# A minibinder against tRNA (guanine-N(1)-)-methyltransferase

The binder covers a largely hydrophobic surface of tRNA (guanine-N(1)-)-methyltransferase: an exposed β-strand edge with a helix on either side. The 77-residue minibinder pairs its first strand with that edge, sets its sheet against the target's N-terminal helix, and lays its second helix along the other.

Target sequence: MMCEPLDNLISKLKSERNYDEIIYLTPDGETLNQKIANTLSIKDNLIFLCGHYKGIDQRIRELHITREISIGDYVLTGGELAACVLADTVIRLIPGVLNDEQSALTDSFQDDLLSPPIYTRPAEYKGLKVPEILLSGNFKKIEEWRSEQALKITQKKRPDLLH

Starting binder: VILIPIDSKGRVELNLLAGDDEDDDEFFERFARFLRSFRLNVEFRIEDEDGGRVIVVNMDPKEFRELMIEYVASRYR

Folding the sequences together gives this model.
């Protein structure tokens, strides 16, 4: 991407509105996580910039980019999917945008824990049973079990989340 | 290159520039055709800027999600 057209467009946008962050989606940025999404969701105005995987002129990064975010250590055919991922994680947290705010607050990674195990019908499948506590109707005990399982699974699979 | 301003209410504005290796007329014709085939009621405008044309599309978060998913899918058809 040529430097001047991109500089002109960003400068025009900045003249129209104050932007709290101008974010470049790039594999060499910091890896997106729930904390980053939470932080961005409470900002007033954001710009996401996505381009070709070869990147943008370094001077655009120096002149305008305030934050560089990766969705993982891989290269995509373009930045469009990464922009979708970032936008989805951030916009879903803005109050009143989706009708599922409470579910977003209880999702995985909001408290640095993985989700507890999920079971569906039937109560037994191929000799494997749904834990009896989940069939008990005791909602307080069920929630205690879910919290214990979330911690146990996080310790096993993602101990890095438990700093 | 796509620049995506997003405000505090989740309203989205897509600003699209053709890449260095693309002819502007071909880029705009492809994207205009894509937008016309897209079933959401989104309007777009074309603005002339120094160094090239920019397609500008305003949308809410639901429209943005649907448009971007379909846009990516269209590259594989």
């Amino acid at each position: 991407m040529m430097c001047e057209p991109l500089d002109n467009l960003i400068s025009k946008l900045k003249s129209e509105r104050n932007y709290d962050e101008i974010i470049y989606l790039t594999p060499d940025g910091e890896t997106l996580n729930q904390k980053i999404a939470n932080t961005l969701s409470i900002k007033d105005n954001l710009i996401f910039l996505c381009g070709h995987y070869k990147g943008i002129d370094q001077r655009i990064r120096e002149l305008h980019i305030t934050r560089e975010i990766s969705i993982g250590d891989y290269v995509l055919t373009g930045g469009e999917l990464a922009a979708c991922v970032l936008a989805d994680t951030v916009i879903r947290l803005i109050p009143g945008v989706l009708n599922d705010e409470q579910s977003a607050l209880t999702d995985s990674f909001q408290d640095d824990l993985l989700s507890p195990p999920i079971y569906t019908r039937p109560a037994e499948y191929k000799g494997l049973k749904v834990p009896e506590i989940l069939l008990s109707g005791n909602f307080k005990k069920i929630e205690e079990w879910r919290s214990e399982q979330a911690l146990k699974i996080t310790q096993k699979k993602r101990p890095d989340l438990l700093h | 290159v796509i620049l995506i301003p997003i405000d505090s209410k989740g309203r989205v504005e897509l600003n699209l520039l053709a890449g260095d290796d693309e002819d502007d007329d071909e880029f705009f014709e492809r994207f205009a055709r894509f937008l016309r085939s897209f079933r959401l009621n989104v309007e777009f405008r074309i603005e002339d800027e120094d160094g090239g044309r920019v397609i500008v599309v305003n949308m809410d978060p639901k429209e943005f999600r649907e448009l971007m998913i379909e846009y990516v899918a269209s590259r594989y058809r």

All structures and binding effects here come from computation, not measurement. Each candidate is compared with the parent, the best design so far, and its mutations carry forward only if it improves on that parent.

## The paired strand and its flanks

The first candidate changes I to L at position 6 and L to I at position 17. Binder I6, on the first strand, makes a backbone hydrogen bond with target L46 and touches F48 and I91; binder L17, on the second, meets target M1, L6 and L9. Predicted affinity holds steady. The new leucine adds side-chain contact with target L46 while the isoleucine loses target L6, so similar hydrophobic shapes seem acceptable.

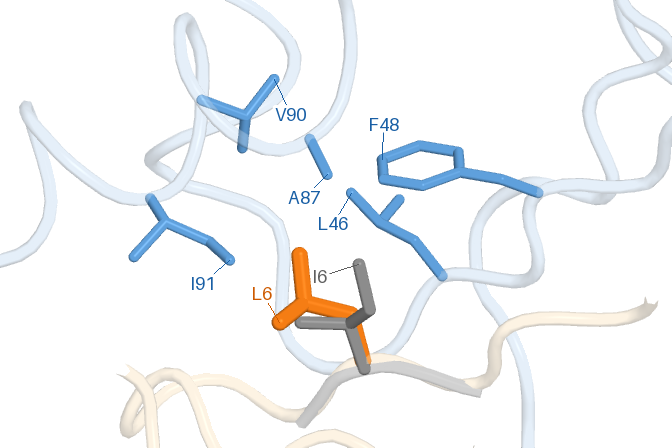
I to L at position 6, with the old side chain gray, the new one orange, and target L46, F48, A87, V90 and I91 blue. Only one of the repeated predictions is pictured each time, with dashes for its possible hydrogen bonds; the description keeps to bonds found in a majority of the models.

Next comes Y to R at position 71, where the second helix rests against target E80. The prediction is essentially unchanged. Arginine forms a salt bridge with E80, perhaps only repaying the lost ring contact.

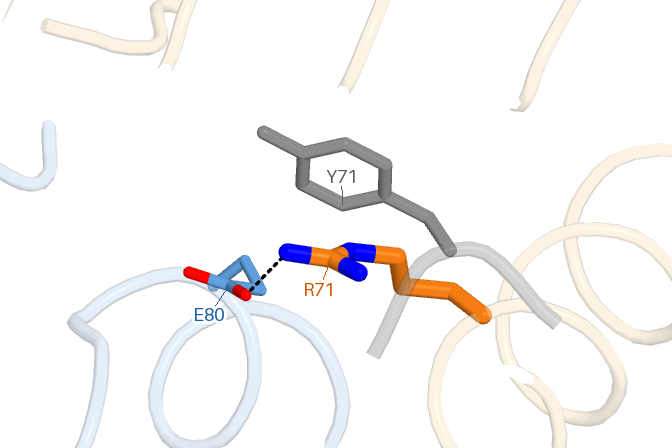
Y to R at position 71, beside target E80.

N to T at position 15 is paired with E to I at position 47. In the binder's sheet, N15 grazes target L9 and L13, and E47 forms a salt bridge with target K12. The candidate comes out level in the prediction. Threonine settles against target L9 and isoleucine finds no lasting partner, so the bridge is either dispensable or compensated for.

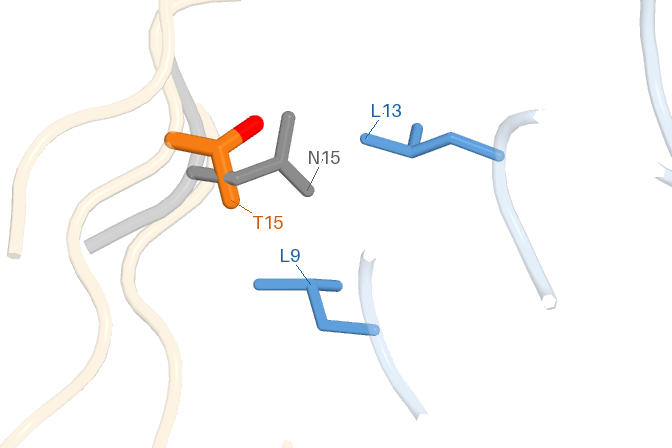
N to T at position 15, near target L9 and L13.

Another candidate combines I to V at position 4 with M to Y at position 68. Binder I4 holds target F48 through backbone and side chain, while M68, on the second helix, touches target E80 and C84. Predicted affinity decreases. Those contacts survive, and tyrosine adds a hydrogen bond to the E80 backbone, so the contacts do not explain the loss.

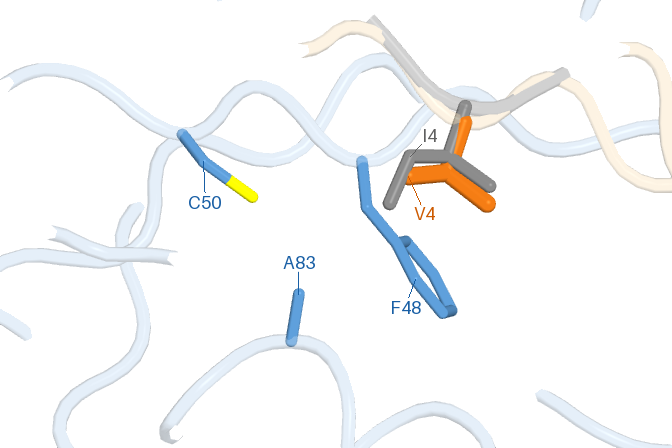
I to V at position 4, with target F48, C50 and A83.

On the first strand, L to W at position 3 accompanies I to H at position 4. Binder L3 nestles among target L6, L9, I10, L13, I47 and L49, and binder I4 pairs with target F48. The result is a large predicted loss. Tryptophan takes over the backbone bond to F48, and histidine hydrogen-bonds to target Y19. The strand appears to slip out of register, pulling position 3 from its hydrophobic cluster, though neither mutation can be blamed alone.

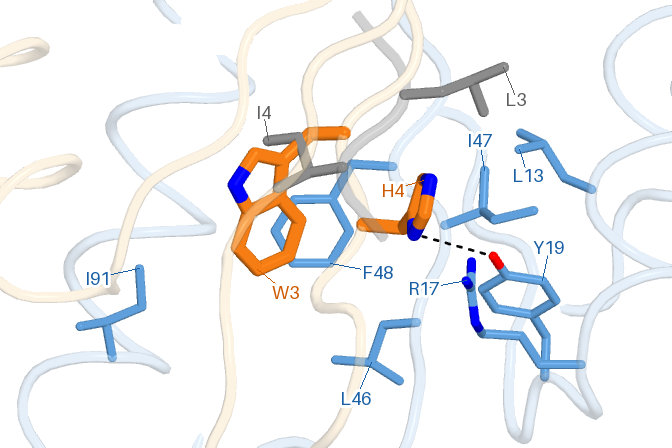
L to W at position 3 and I to H at position 4, with the old binder overlaid on the new pose, near target L13, Y19, I47 and F48.

## The rim of the interface

E to P at position 47 comes with V to R at position 72, replacing the partners of target K12 and L81, respectively. This design is expected to be a weaker binder. Neither new residue keeps a stable contact. Proline may disturb the strand, and arginine may be ill suited to a hydrophobic neighbor, but their effects cannot be separated.

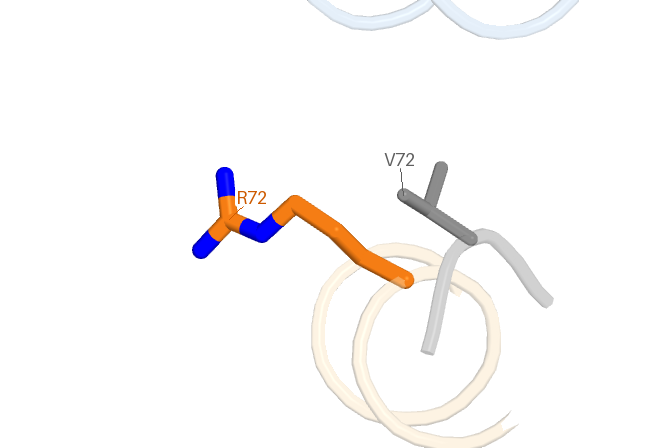
V to R at position 72, with the old binder overlaid on the new pose and no target residue near enough to draw.

The next pair is G to P at position 19, a loop residue that skims target M1, and Y to Q at position 71, against target E80. By the model, binding is about as likely as before. Both contacts persist, suggesting that position 71 needs no aromatic ring.

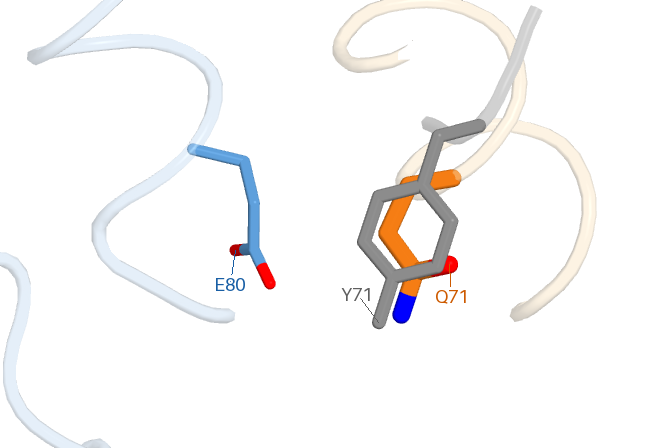
Y to Q at position 71, beside target E80.

G to W at position 19 puts a large ring where glycine only brushes target M1. There is no clear predicted gain or loss. Tryptophan reaches target M2, but contact with a probably flexible chain end may be worth little.

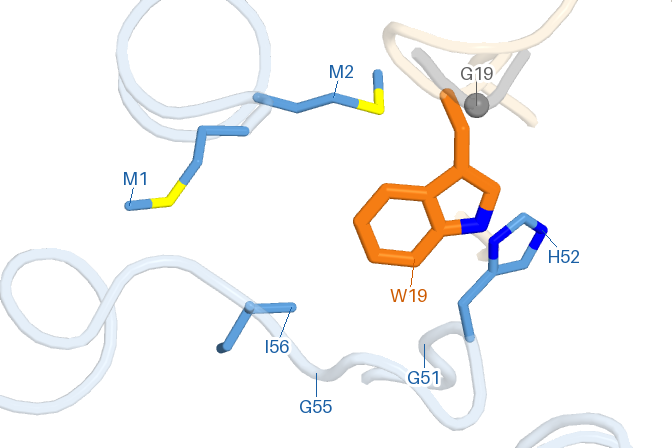
G to W at position 19, near target M1, M2, H52 and I56.

## Hydrophobic side chains of the first and second strands

I to V at position 4 now appears alone, opposite target F48. Predicted affinity hardly moves. Valine, also β-branched and well suited to strands, keeps both the backbone bond and the side-chain contact. The earlier loss with this mutation therefore probably reflects tyrosine at position 68, or the combination.

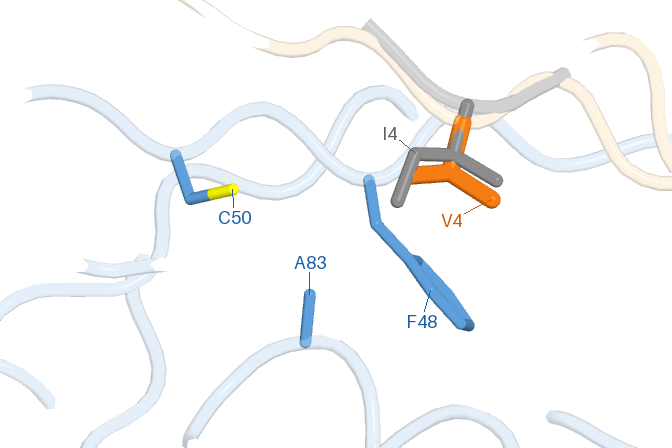
I to V at position 4, among target F48, C50 and A83.

L to F at position 3, in the hydrophobic cluster, is joined by P to F at position 61, where the second helix meets target I91 and V97. The prediction puts this candidate alongside the parent. Binder F3 keeps most of the cluster, and F61 adds target A87 and D88. Contacts lost elsewhere, including binder R75's hydrogen bond to target T77, may offset the additions.

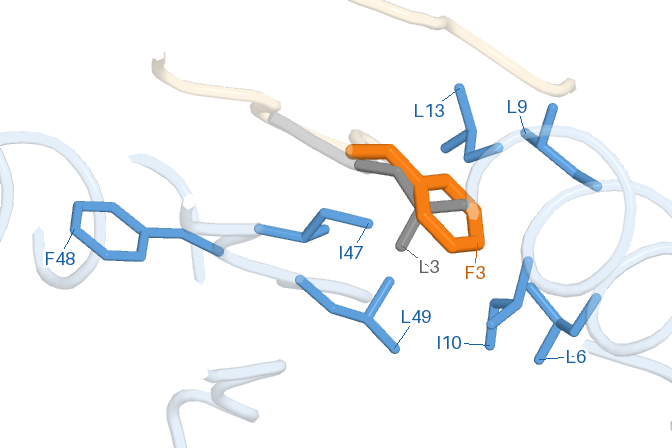
L to F at position 3, with target L6, L9, I10, L13 and L49.

L to K at position 17 brings a charge to a site touching target M1, L6 and L9. Expected binding stays much the same. Lysine still reaches M1 and L9, plausibly through the hydrocarbon part of its side chain.

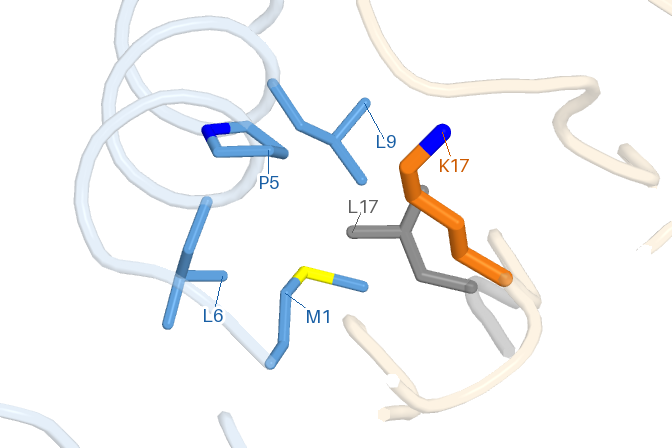
L to K at position 17, with target M1, P5, L6 and L9.

L to A at position 17 trims the same leucine back from those three target residues. Again the prediction is level. Alanine retains only target M1, which suggests that this side chain contributes little.

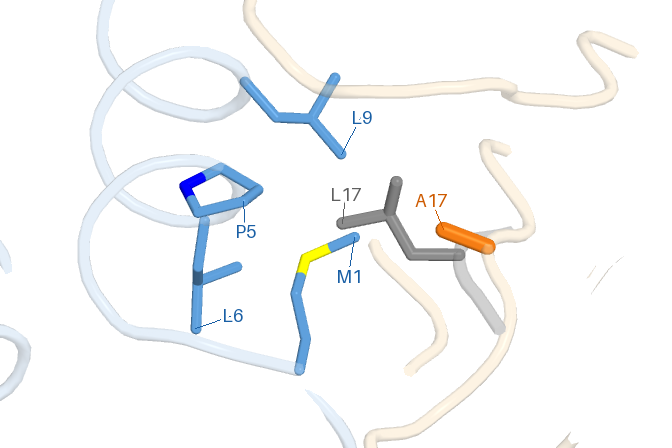
L to A at position 17, facing target M1, P5, L6 and L9.

L to I at position 3 reshapes the side chain lodged between the target's N-terminal helix and strand. The model rates it on a par with the parent. Isoleucine keeps just target L6, L9 and L49, apparently enough of the cluster.

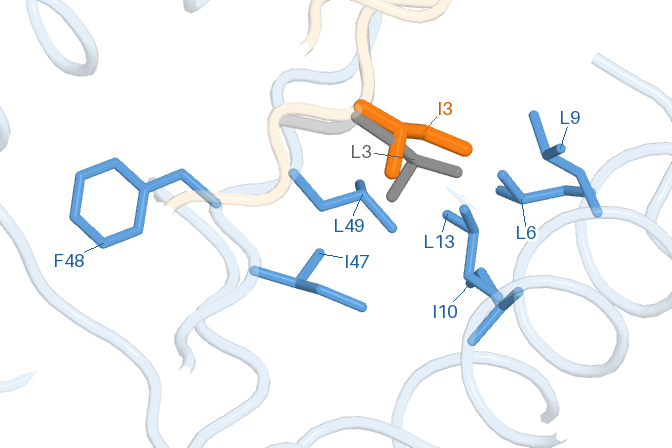
L to I at position 3, near target L6, L9, L13, I47 and L49.

## Around the target's N-terminus

E to F at position 49 replaces a third-strand glutamate that makes only glancing contact with target K12. The candidate comes out ahead in the prediction and becomes the parent. Phenylalanine lies against target P5, N8 and L9, probably burying helix surface that a charged side chain covers poorly.

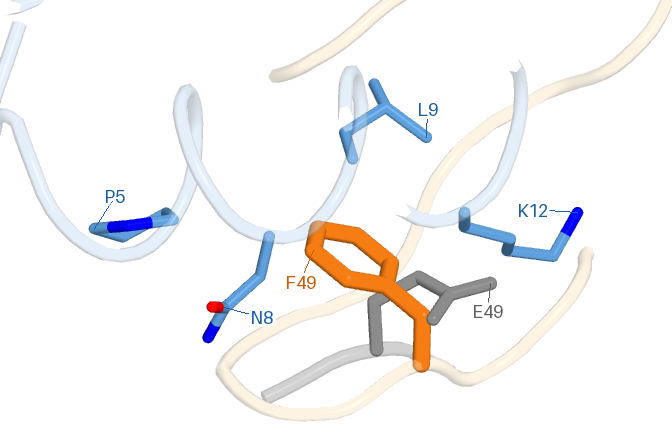
E to F at position 49, with target P5, N8, L9 and K12.

With F49 in place, V to M at position 1 is combined with D to E at position 24. In this parent, binder V1 touches target M1 and L6, while D24, on the first helix, has no stable target partner. Predicted affinity increases, and both mutations carry forward. Methionine keeps valine's contacts and extends to target L49, C50, G51 and I56, whereas binder E24 stays unengaged. Methionine's longer reach is a plausible cause, but no candidate isolates it.

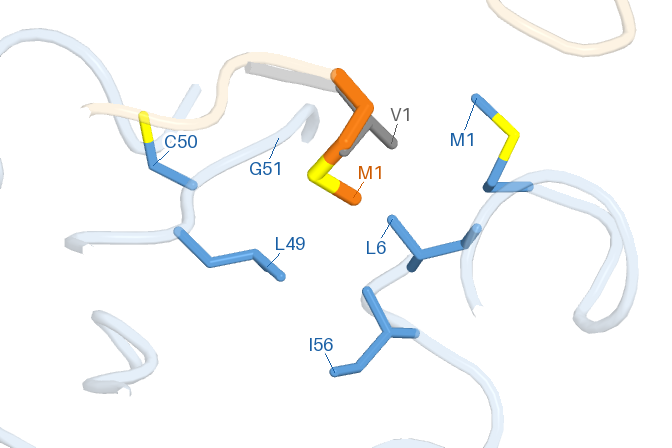
V to M at position 1, among target M1, L6, L49, C50, G51 and I56.

## The second strand and the end of the second helix

L to Y at position 16 alters a second-strand residue with no persistent target contact. The design is less likely to bind, by the model. Tyrosine makes no lasting contact either, so the cause is unclear. Binder M1 loses touch with target I56, which could reflect a shift in the binder's own fold.

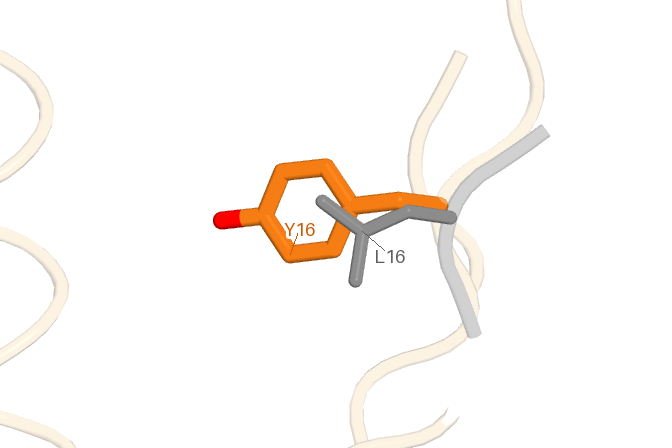
L to Y at position 16, with no target residue close enough to show.

R to K at position 75 swaps the residue that forms a salt bridge with target E80. Predicted affinity is about the same. Lysine preserves the bridge, so either positive side chain seems to serve.

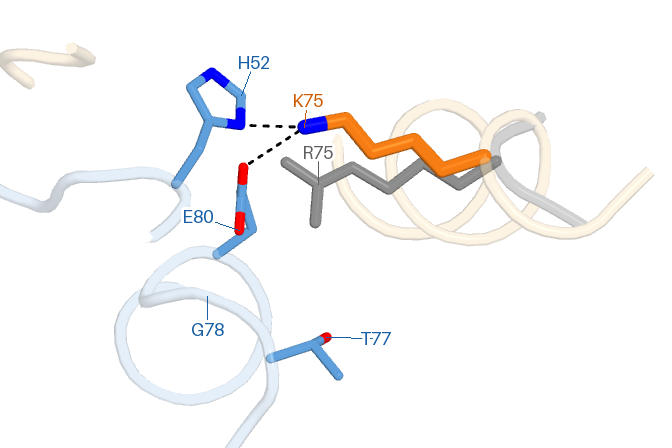
R to K at position 75, near target H52, T77, G78 and E80.

## The whole interface

The best design overall carries V to M at position 1, D to E at position 24 and E to F at position 49. It is expected to bind more strongly than the start, and its interface is predicted with confidence.

Final binder: MILIPIDSKGRVELNLLAGDDEDEDEFFERFARFLRSFRLNVEFRIEDFDGGRVIVVNMDPKEFRELMIEYVASRYR

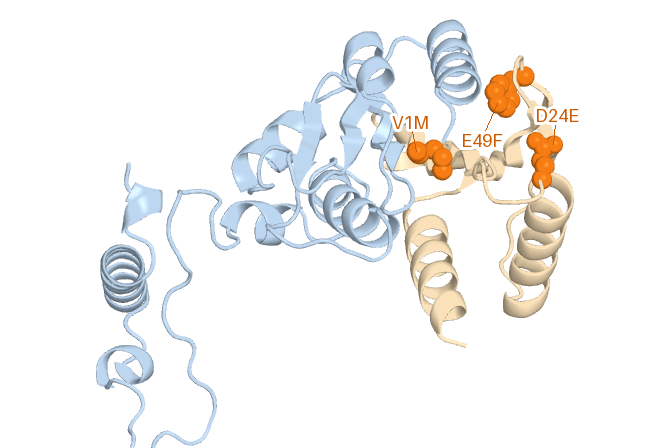
The final complex, with the target pale blue, the binder pale orange, and side chains that differ from the start as orange spheres.

The predictions favor a first strand held in register, with binder positions 2, 4 and 6 and loop position 8 bonded to the backbone of target C50, F48, L46 and D44. Position 3 accepts leucine, isoleucine or phenylalanine, and position 4 isoleucine or valine. Predicted gains accompany wider hydrophobic coverage: phenylalanine at 49 against the target's N-terminal helix and, less certainly, methionine at 1.

On the second helix, the favored design keeps hydrophobic M68 and V72 and a positive charge at 75 facing target E80. Binder positions 17, 19 and 71 tolerate varied side chains. The predictions disfavor tryptophan at 3 with histidine at 4, proline at 47 with arginine at 72, tyrosine at 16, and probably tyrosine at 68.